# Antibody variants against holo-[acyl-carrier-protein] synthase

Target, bacterial holo-[acyl-carrier-protein] synthase: MIVGTGVDLAEVDRIQRSIERYGDKFIKRIYTPGEIAYVERKANKFERYAARFAAKEAGMKAIGTGWRHGVRWQDFEVANLRTGKPTLLLHGVAARYAEKLGVKNIALSITHTAALGMAHVILEN

Starting antibody Fv, with each chain numbered sequentially: VH: QVQLVQSGAEVKKPGSSVKVSCKASGGSSLFAFFSWVRQAPGQGLEYLGYIVPLQEYTNYNEKFKGRVTITADKSTSTAYMELSSLRSEDTAVYYCARKNPEYLDDPLSLGVWGQGTMVTVSS VL: DVVMTQSPLSLPVTLGQPASISCRSSQSLVNYDGDNYLNWFQQRPGQSPRRLIYKASNRDSGVPDRFSGSGSGTDFTLKISRVEAEDVGVYYCMQSYYQPLTFGQGTKLEIK

This is the structural model for those sequences.
């Protein structure tokens, strides 16, 4: 049974401007060290940052908390399975909320263009 | 109280493989990572990698990539580490470890440890 | 890989006296909110490692208050205010911020 869903769109140019203006302050607040390492090895890094921003926002919407009650950006981490498929790892307070919802499966889909990153998260019990 | 119980000691020949199990009990969580660490006799601690059982996501230390496989069975709260193409220098105690669920520490701070599994590689 | 360097590697101590172990990281372990992802472990002879300290300065439940951790960024210290016989063993620092996780070489604490 679906116990939560979330979707988000992130504008690539807004993410790029935030990174250019704030640098590490923005990047390290939003992204995990693993996400940073992955994205910085790839071409089109701002598209990939935007997609991951959208995934974290979608995950937060799916658990239904907002950026409140101790839920932080780094509680959500995009990682890639051996097949190349993305997944959303949950940490900290966000993981505790997901446990309370009885979450036993997490589905993540992400895509991006030069202009937009998009993510959709589904939580199932 | 989370406890990690590992499978028993093994003696293996060079070139073979070993698979060590680690069962979590007492407050198990599907979000918890299982990490694997080894210690050769008289030596320090060496990290092998981890699995996230919920997604079956694995992350391996590059030193062991290609020889180590970490898997999990969500229904039994059990993780497995398999090391292939064994050599004498793989003789070590193999530990599983994970975060303590009572703390809001990072997922890889290794607050709970198994009892260890001695793997001896000799002809 | 992040290199963790412990000092000293061998630490003979008289019972009741203080002990101090240094751990240095090749990269900063501070995240954006100020937390330091540095852990300290104790391994008694013949036993599994036991975590003493997480996030540089937080004691695990059941760890005596004679153990304390301090430091930030790249330089960290574990202190034992008064060494007891049960403190014999090897102490390891470990960083948990970067992959792969890496440990210091270990510090063997002995009663002289």
């Amino acid at each position: 049974m679906i116990v939560g869903t979330g979707v988000d769109l992130a504008e690539v140019d807004r993410i790029q401007r935030s990174i250019e203006r704030y640098g590490d302050k923005f990047i390290k607040r939003i992204y995990t060290p693993g996400e940073i390492a992955y994205v910085e090895r790839k071409a089109n890094k701002f598209e990939r940052y935007a997609a991951r921003f959208a995934a974290k926002e979608a995950g937060m919407k799916a658990i239904g908390t907002g950026w409140r009650h101790g839920v932080r950006w780094q509680d959500f981490e995009v990682a890639n399975l051996r097949t190349g498929k993305p997944t959303l790892l949950l940490h900290g307070v966000a993981a505790r909320y997901a446990e309370k919802l009885g979450v036993k499966n997490i589905a993540l889909s992400i895509t991006h263009t030069a202009a937009l990153g998009m993510a959709h998260v589904i939580l199932e019990n | 109280q989370v406890q990690l119980v590992q499978s028993g000691a093994e003696v293996k020949k060079p070139g073979s493989s070993v698979k060590v199990s680690c069962k979590a009990s007492g407050g198990s969580s599907l979000f918890a990572f299982f990490s694997w660490v080894r210690q050769a006799p008289g030596q320090g601690l060496e990290y092998l990698g981890y699995i996230v059982p919920l997604q079956e996501y694995t992350n391996y230390n590059e030193k062991f990539k290609g020889r180590v496989t970490i898997t999990a069975d969500k229904s039994t709260s059990t993780a497995y580490m398999e090391l292939s193409s064994l050599r004498s220098e793989d003789t070590a105690v193999y530990y599983c470890a994970r975060k303590n669920p009572e703390y809001l520490d990072d997922p890889l701070s290794l607050g709970v440890w198994g009892q260890g599994t001695m793997v001896t590689v000799s002809s | 890989d992040v290199v963790m360097t412990q000092s000293p590697l061998s630490l003979p101590v008289t019972l009741g006296q203080p002990a101090s172990i240094s751990c240095r990281s090749s990269q900063s372990l501070v995240n954006y909110d100020g937390d330091n992802y540095l852990n300290w472990f104790q391994q008694r002879p013949g036993q599994s490692p036991r975590r003493l300290i997480y996030k540089a300065s937080n004691r695990d439940s059941g760890v005596p208050d004679r153990f304390s951790g301090s430091g930030s960024g790249t330089d960290f210290t574990l202190k034992i205010s008064r060494v007891e016989a049960e403190d014999v063993g090897v102490y390891y620092c470990m960083q948990s911020y970067y992959q792969p996780l890496t440990f210091g070489q270990g510090t063997k604490l002995e009663i002289k």

All structures and binding effects here are computer predictions, not measurements.

## The light chain's first loop and heavy Tyr57

Step 1. Does light Asp35Asn do anything to binding at all?

Result: Yes, it is predicted to strengthen it. This CDR-L1 position makes no lasting contact with the target before or after losing its negative charge. Elsewhere, heavy Tyr60 settles against target Arg82, but the contacts offer no direct explanation. The variant becomes the baseline, the best design so far, on which further changes are made.

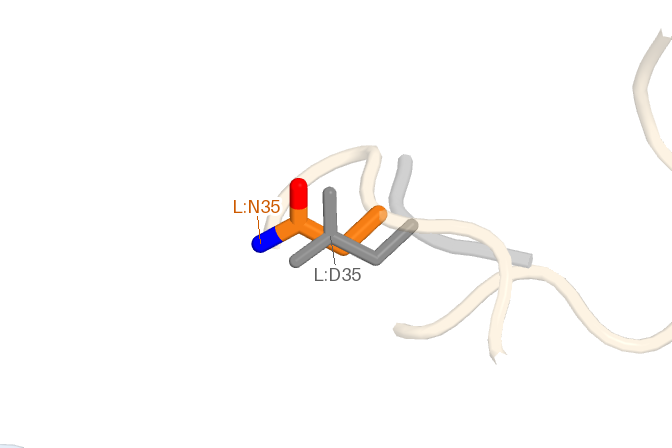
Light Asp35Asn, with the old side chain gray and the new one orange; target residues, blue in close-ups, are too distant to appear here. Only one of the repeated predictions is pictured each time, with dashes for its possible hydrogen bonds; some don't hold up in repeat predictions, and the text doesn't count them.

Step 2. Is light Tyr32Gln an improvement over the baseline?

Result: No, the prediction is a large setback. The tyrosine lies against target Lys28 and Arg29 on a helix, whereas glutamine meets Lys25 and Lys28 and lets go of Arg29. A broad ring probably suits these long, basic side chains better. Tyrosine stays.

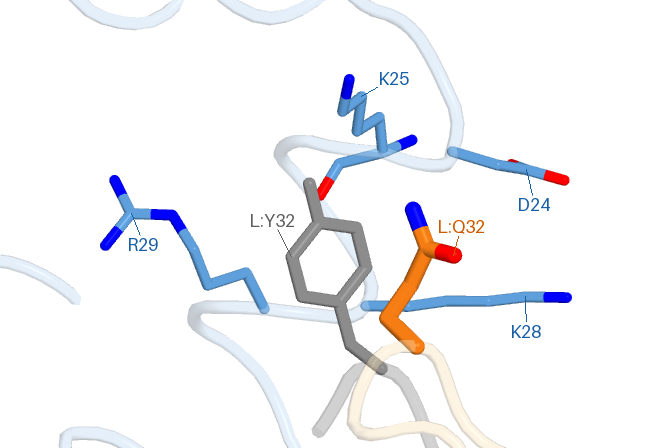
Light Tyr32Gln beside target Lys25, Lys28 and Arg29.

Step 3. Does heavy Tyr57Thr + light Asp33Phe weaken binding?

Result: Yes, predicted binding falls sharply. In the baseline, heavy Tyr57 covers target strand residues Ala79, Asn80, Leu81 and Leu89, and light Asp33 forms a salt bridge with target Arg72. Threonine is much smaller and phenylalanine is uncharged, so either could be responsible. The variant cannot be placed reliably on the target, leaving its contacts unknown. Neither change is kept.

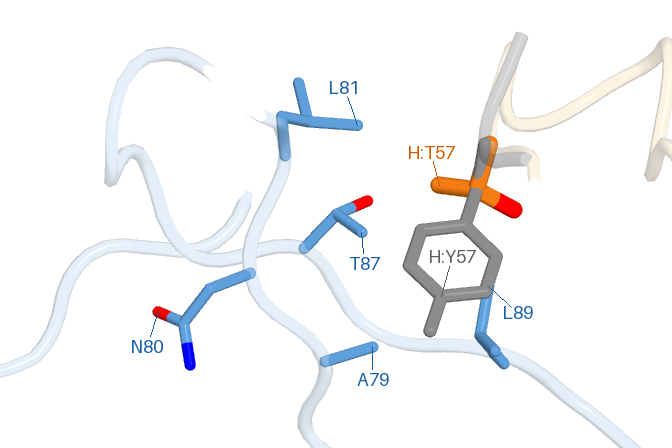
Heavy Tyr57Thr, overlaid on the earlier design's pose, with target Ala79, Asn80, Leu81 and Leu89.

Step 4. Were the binder to carry heavy Tyr57Leu, how would it fare?

Result: Likely far worse than the baseline. Leucine still reaches target Ala79, Leu81 and Leu89 but misses Asn80. Heavy Tyr60 also leaves target Arg82, while heavy Gln55 picks up target Leu89. Hydrophobicity alone seems insufficient on this surface, which may need tyrosine's reach and flat face. The change is dropped.

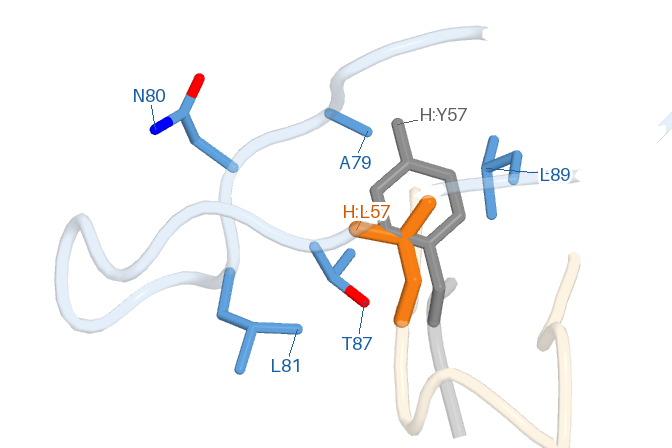
Heavy Tyr57Leu with target Ala79, Asn80, Leu81 and Leu89.

Step 5. How does light Tyr32Phe compare with the baseline?

Result: It probably underperforms. The ring still rests on target Lys28 and Arg29, although heavy Tyr60 loses target Arg82. The penalty is milder than with glutamine, suggesting that both ring and hydroxyl contribute, though no specific contact explains the hydroxyl's part. Tyrosine again stays.

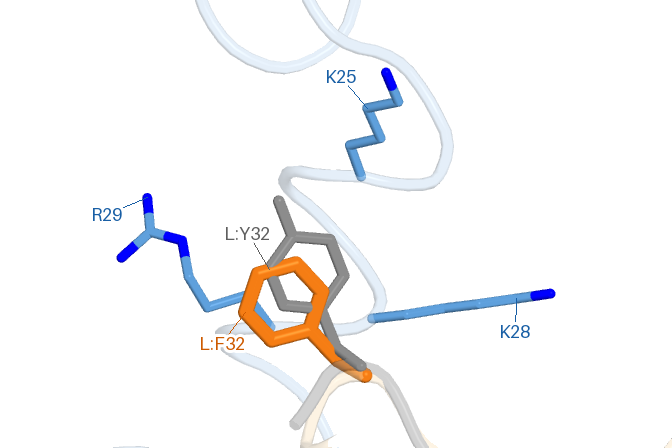
Light Tyr32Phe beside target Lys25, Lys28 and Arg29.

Step 6. Is light Asp33Gly expected to keep, gain or lose binding?

Result: It is likely to lose binding. Glycine gives up the salt bridge to target Arg72, and the hydrogen bond from light Asn31 to target Gln74 goes too. The missing charge pair is the simplest explanation, perhaps along with a looser loop. Aspartate is retained.

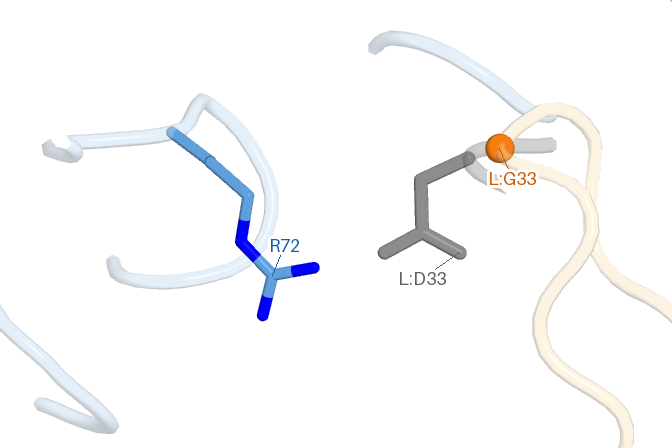
Light Asp33Gly near target Arg72.

## The heavy loops and the light chain's flanking positions

Step 7. Does heavy Phe31Ala + heavy Leu54His affect binding at all?

Result: Yes, it is predicted to weaken it greatly. Heavy Phe31 nestles between a target strand and helix, among Leu90, Ala95, Ala98, Glu99 and Val103, and alanine only grazes part of that site. Heavy Leu54 leans on target Lys104 and Ile106, whereas histidine just brushes Lys104 and Asn105. Lost hydrophobic packing is the likely cause, though the blame cannot be divided. New contacts from heavy Leu30 and Gln55 do not make up for it, and the pair is discarded.

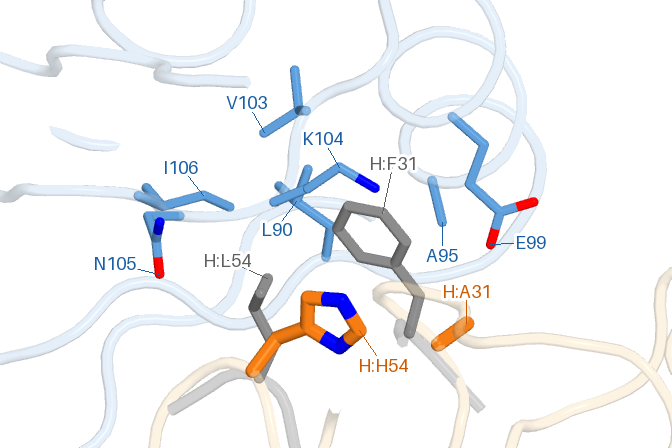
Heavy Phe31Ala + heavy Leu54His with target Leu90, Ala95, Glu99, Val103, Lys104 and Ile106.

Step 8. Does heavy Leu54Met + light Tyr98Arg improve on the baseline?

Result: No, it is computed to be much worse. Methionine keeps target Lys104 but trades Ile106 for Val103 and Asn105. In CDR-L3, arginine hardly reaches target Pro33, where the tyrosine sits, and light Tyr97 loses that proline too. Aromatic rings pair well with proline, so this loss may matter, but the methionine could also be at fault. Neither is carried forward.

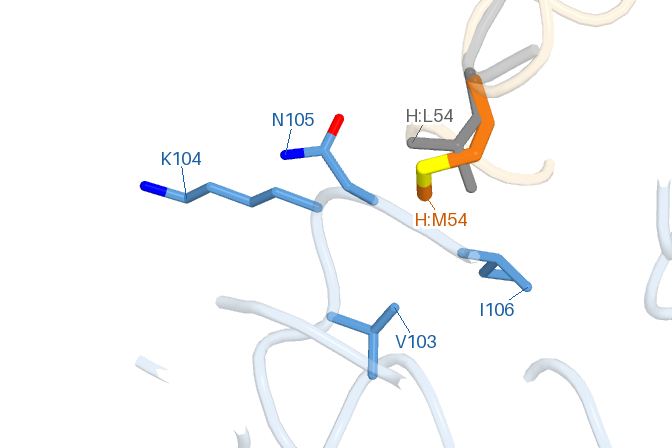
Heavy Leu54Met with target Val103, Lys104, Asn105 and Ile106.

Step 9. Does heavy Tyr103Asp + heavy Leu108Phe weaken binding?

Result: No, it strengthens predicted binding. Neither CDR-H3 position holds a stable contact with the target in either form, so the contacts do not explain the gain. An effect on loop shape or overall charge is conceivable. Both changes enter the baseline.

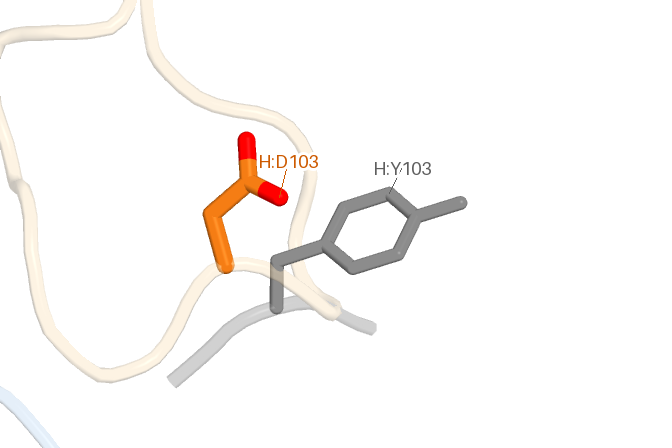
Heavy Tyr103Asp, with no target residue near enough to draw.

Step 10. How would the binder fare with heavy Pro107Glu + light Tyr37Leu?

Result: Likely better than the baseline. Proline only skims target His91, while glutamate lies against it and forms a hydrogen bond. Light Leu37 gives up the tyrosine's faint contact with target Arg72. Heavy Phe33 and Gln55 both gain target Leu89, while hydrogen bonds from the heavy Leu104 backbone to target Gly92 and from light Asn31 to target Gln74 disappear. A closer fit around target His91 and Leu89 may be the benefit, but neither change is tested alone. Both join the baseline.

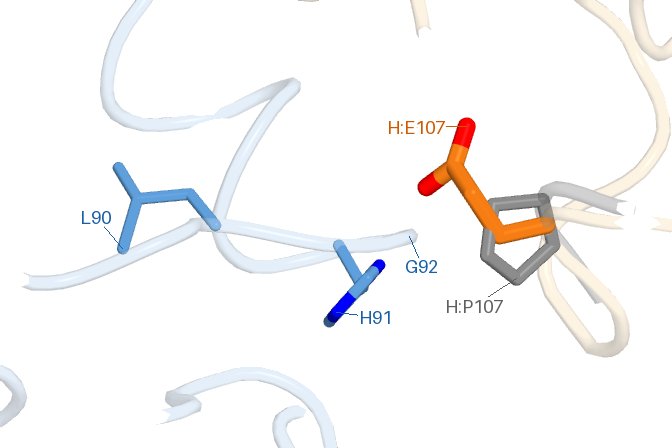
Heavy Pro107Glu with target Leu90, His91 and Gly92.

## Around target Leu89 and His91

Step 11. How does heavy Gln55Tyr + heavy Leu104Ile measure up?

Result: It probably falls far short of the baseline. Tyrosine preserves glutamine's contacts with target Thr87 and Leu89 and its hydrogen bond to the Leu88 backbone, and adds packing against Leu88 and Ile106. Isoleucine keeps target Arg96 but shifts from Gly92 to Val93, and heavy Val52 loses target Leu89. Either the bulkier ring or the altered branching might disturb the fit, so added contacts need not mean a better design. Both changes are dropped.

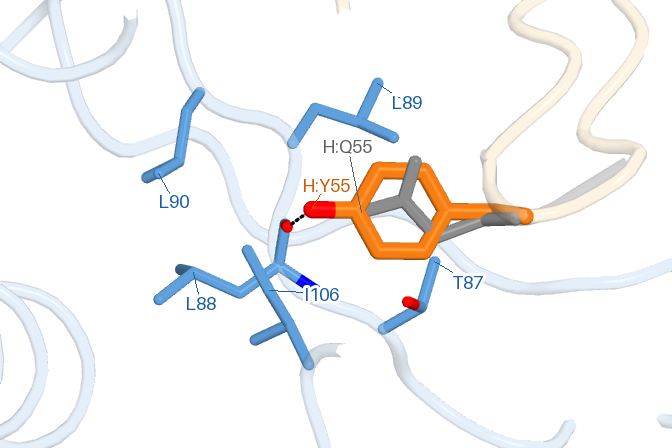
Heavy Gln55Tyr with target Thr87, Leu88, Leu89 and Ile106.

Step 12. Should heavy Val52Ile keep, gain or lose binding?

Result: It is expected to lose binding. Both side chains touch target Leu89, but with isoleucine present, heavy Phe33 no longer does. Heavy Glu107 also moves its hydrogen bond from target His91 to the Gly92 backbone. The extra carbon may crowd the site, though these shifts do not establish the cause. Valine stays.

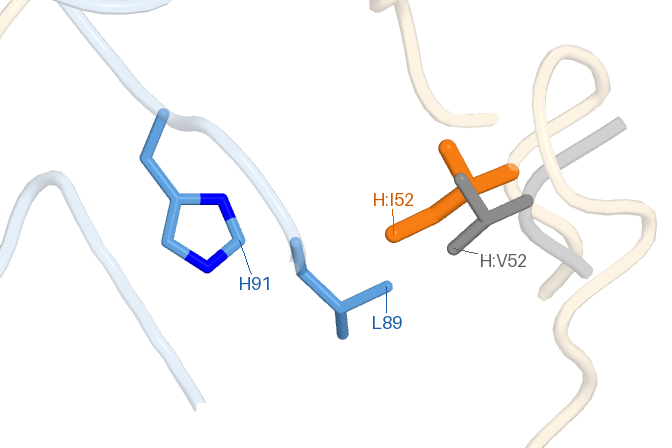
Heavy Val52Ile with target Leu89 and His91.

Step 13. Does heavy Phe33Pro + heavy Glu56Asp do anything to binding?

Result: Not really, the prediction is neutral. Proline abandons the ring's contacts with target Leu89 and His91, and aspartate, like glutamate, merely grazes target Leu81. Heavy Leu30 loses target Lys104, heavy Gln55 loses target Leu89, and the heavy Glu107 hydrogen bond switches from target His91 to the Gly92 backbone. The contacts do not show why these losses are tolerated. The baseline stands.

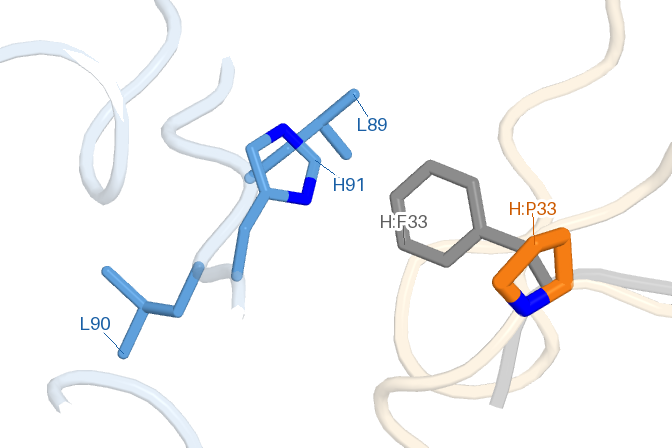
Heavy Phe33Pro with target Leu89, Leu90 and His91.

Step 14. Is heavy Phe33Pro alone an improvement?

Result: No, it is predicted to be on par. The same contacts shift as in the previous step, so heavy Glu56Asp appears to matter little there. The heavy Phe33 ring seems dispensable, as does the particular hydrogen bond to target His91, which makes those contacts doubtful explanations for the cost of heavy Val52Ile. The baseline is unchanged.

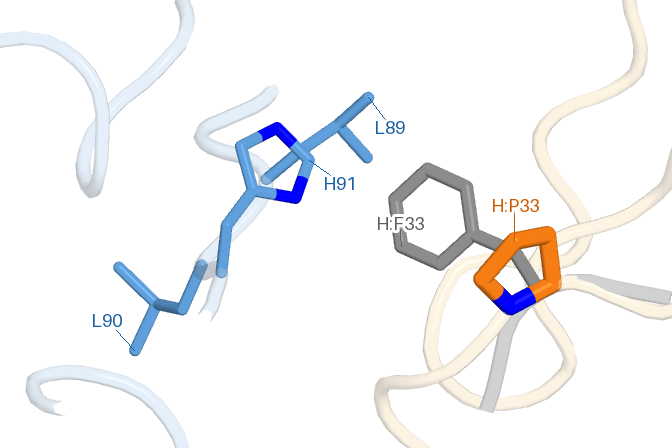
Heavy Phe33Pro as a single change, beside target Leu89, Leu90 and His91.

## The whole interface

The best design is that of step 10, predicted to bind far better than the start. It carries light Asp35Asn + light Tyr37Leu + heavy Tyr103Asp + heavy Pro107Glu + heavy Leu108Phe, and its interface is modelled with confidence.

Its sequence: VH: QVQLVQSGAEVKKPGSSVKVSCKASGGSSLFAFFSWVRQAPGQGLEYLGYIVPLQEYTNYNEKFKGRVTITADKSTSTAYMELSSLRSEDTAVYYCARKNPEDLDDEFSLGVWGQGTMVTVSS VL: DVVMTQSPLSLPVTLGQPASISCRSSQSLVNYDGNNLLNWFQQRPGQSPRRLIYKASNRDSGVPDRFSGSGSGTDFTLKISRVEAEDVGVYYCMQSYYQPLTFGQGTKLEIK

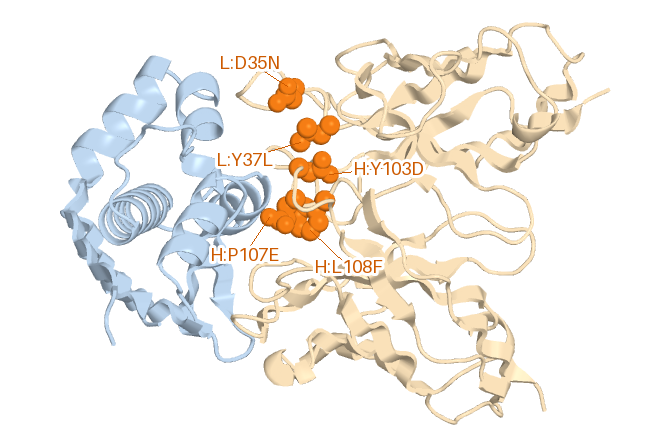
The final complex, with the target pale blue, the binder pale orange and side chains that differ from the start as orange spheres.

What does this target want from a binder? The predictions most clearly favor tyrosine at heavy 57 across the target's strands, a compact valine at heavy 52 against target Leu89, tyrosine at light 32 against target Lys28 and Arg29, and aspartate at light 33 opposite target Arg72.

On the less direct evidence of paired changes, they favor keeping hydrophobic heavy Phe31, Leu54 and Leu104, heavy Gln55 along the target's Leu88 strand, and light Tyr98 on target Pro33. They also favor heavy Glu107 at target His91 together with light Leu37 and, away from direct contact, light Asn35 and the pair of heavy Asp103 and Phe108.

Heavy 33 tolerates proline, but the predictions argue against trimming the tyrosines at heavy 57 and light 32, removing the charge at light 33, or enlarging heavy 52.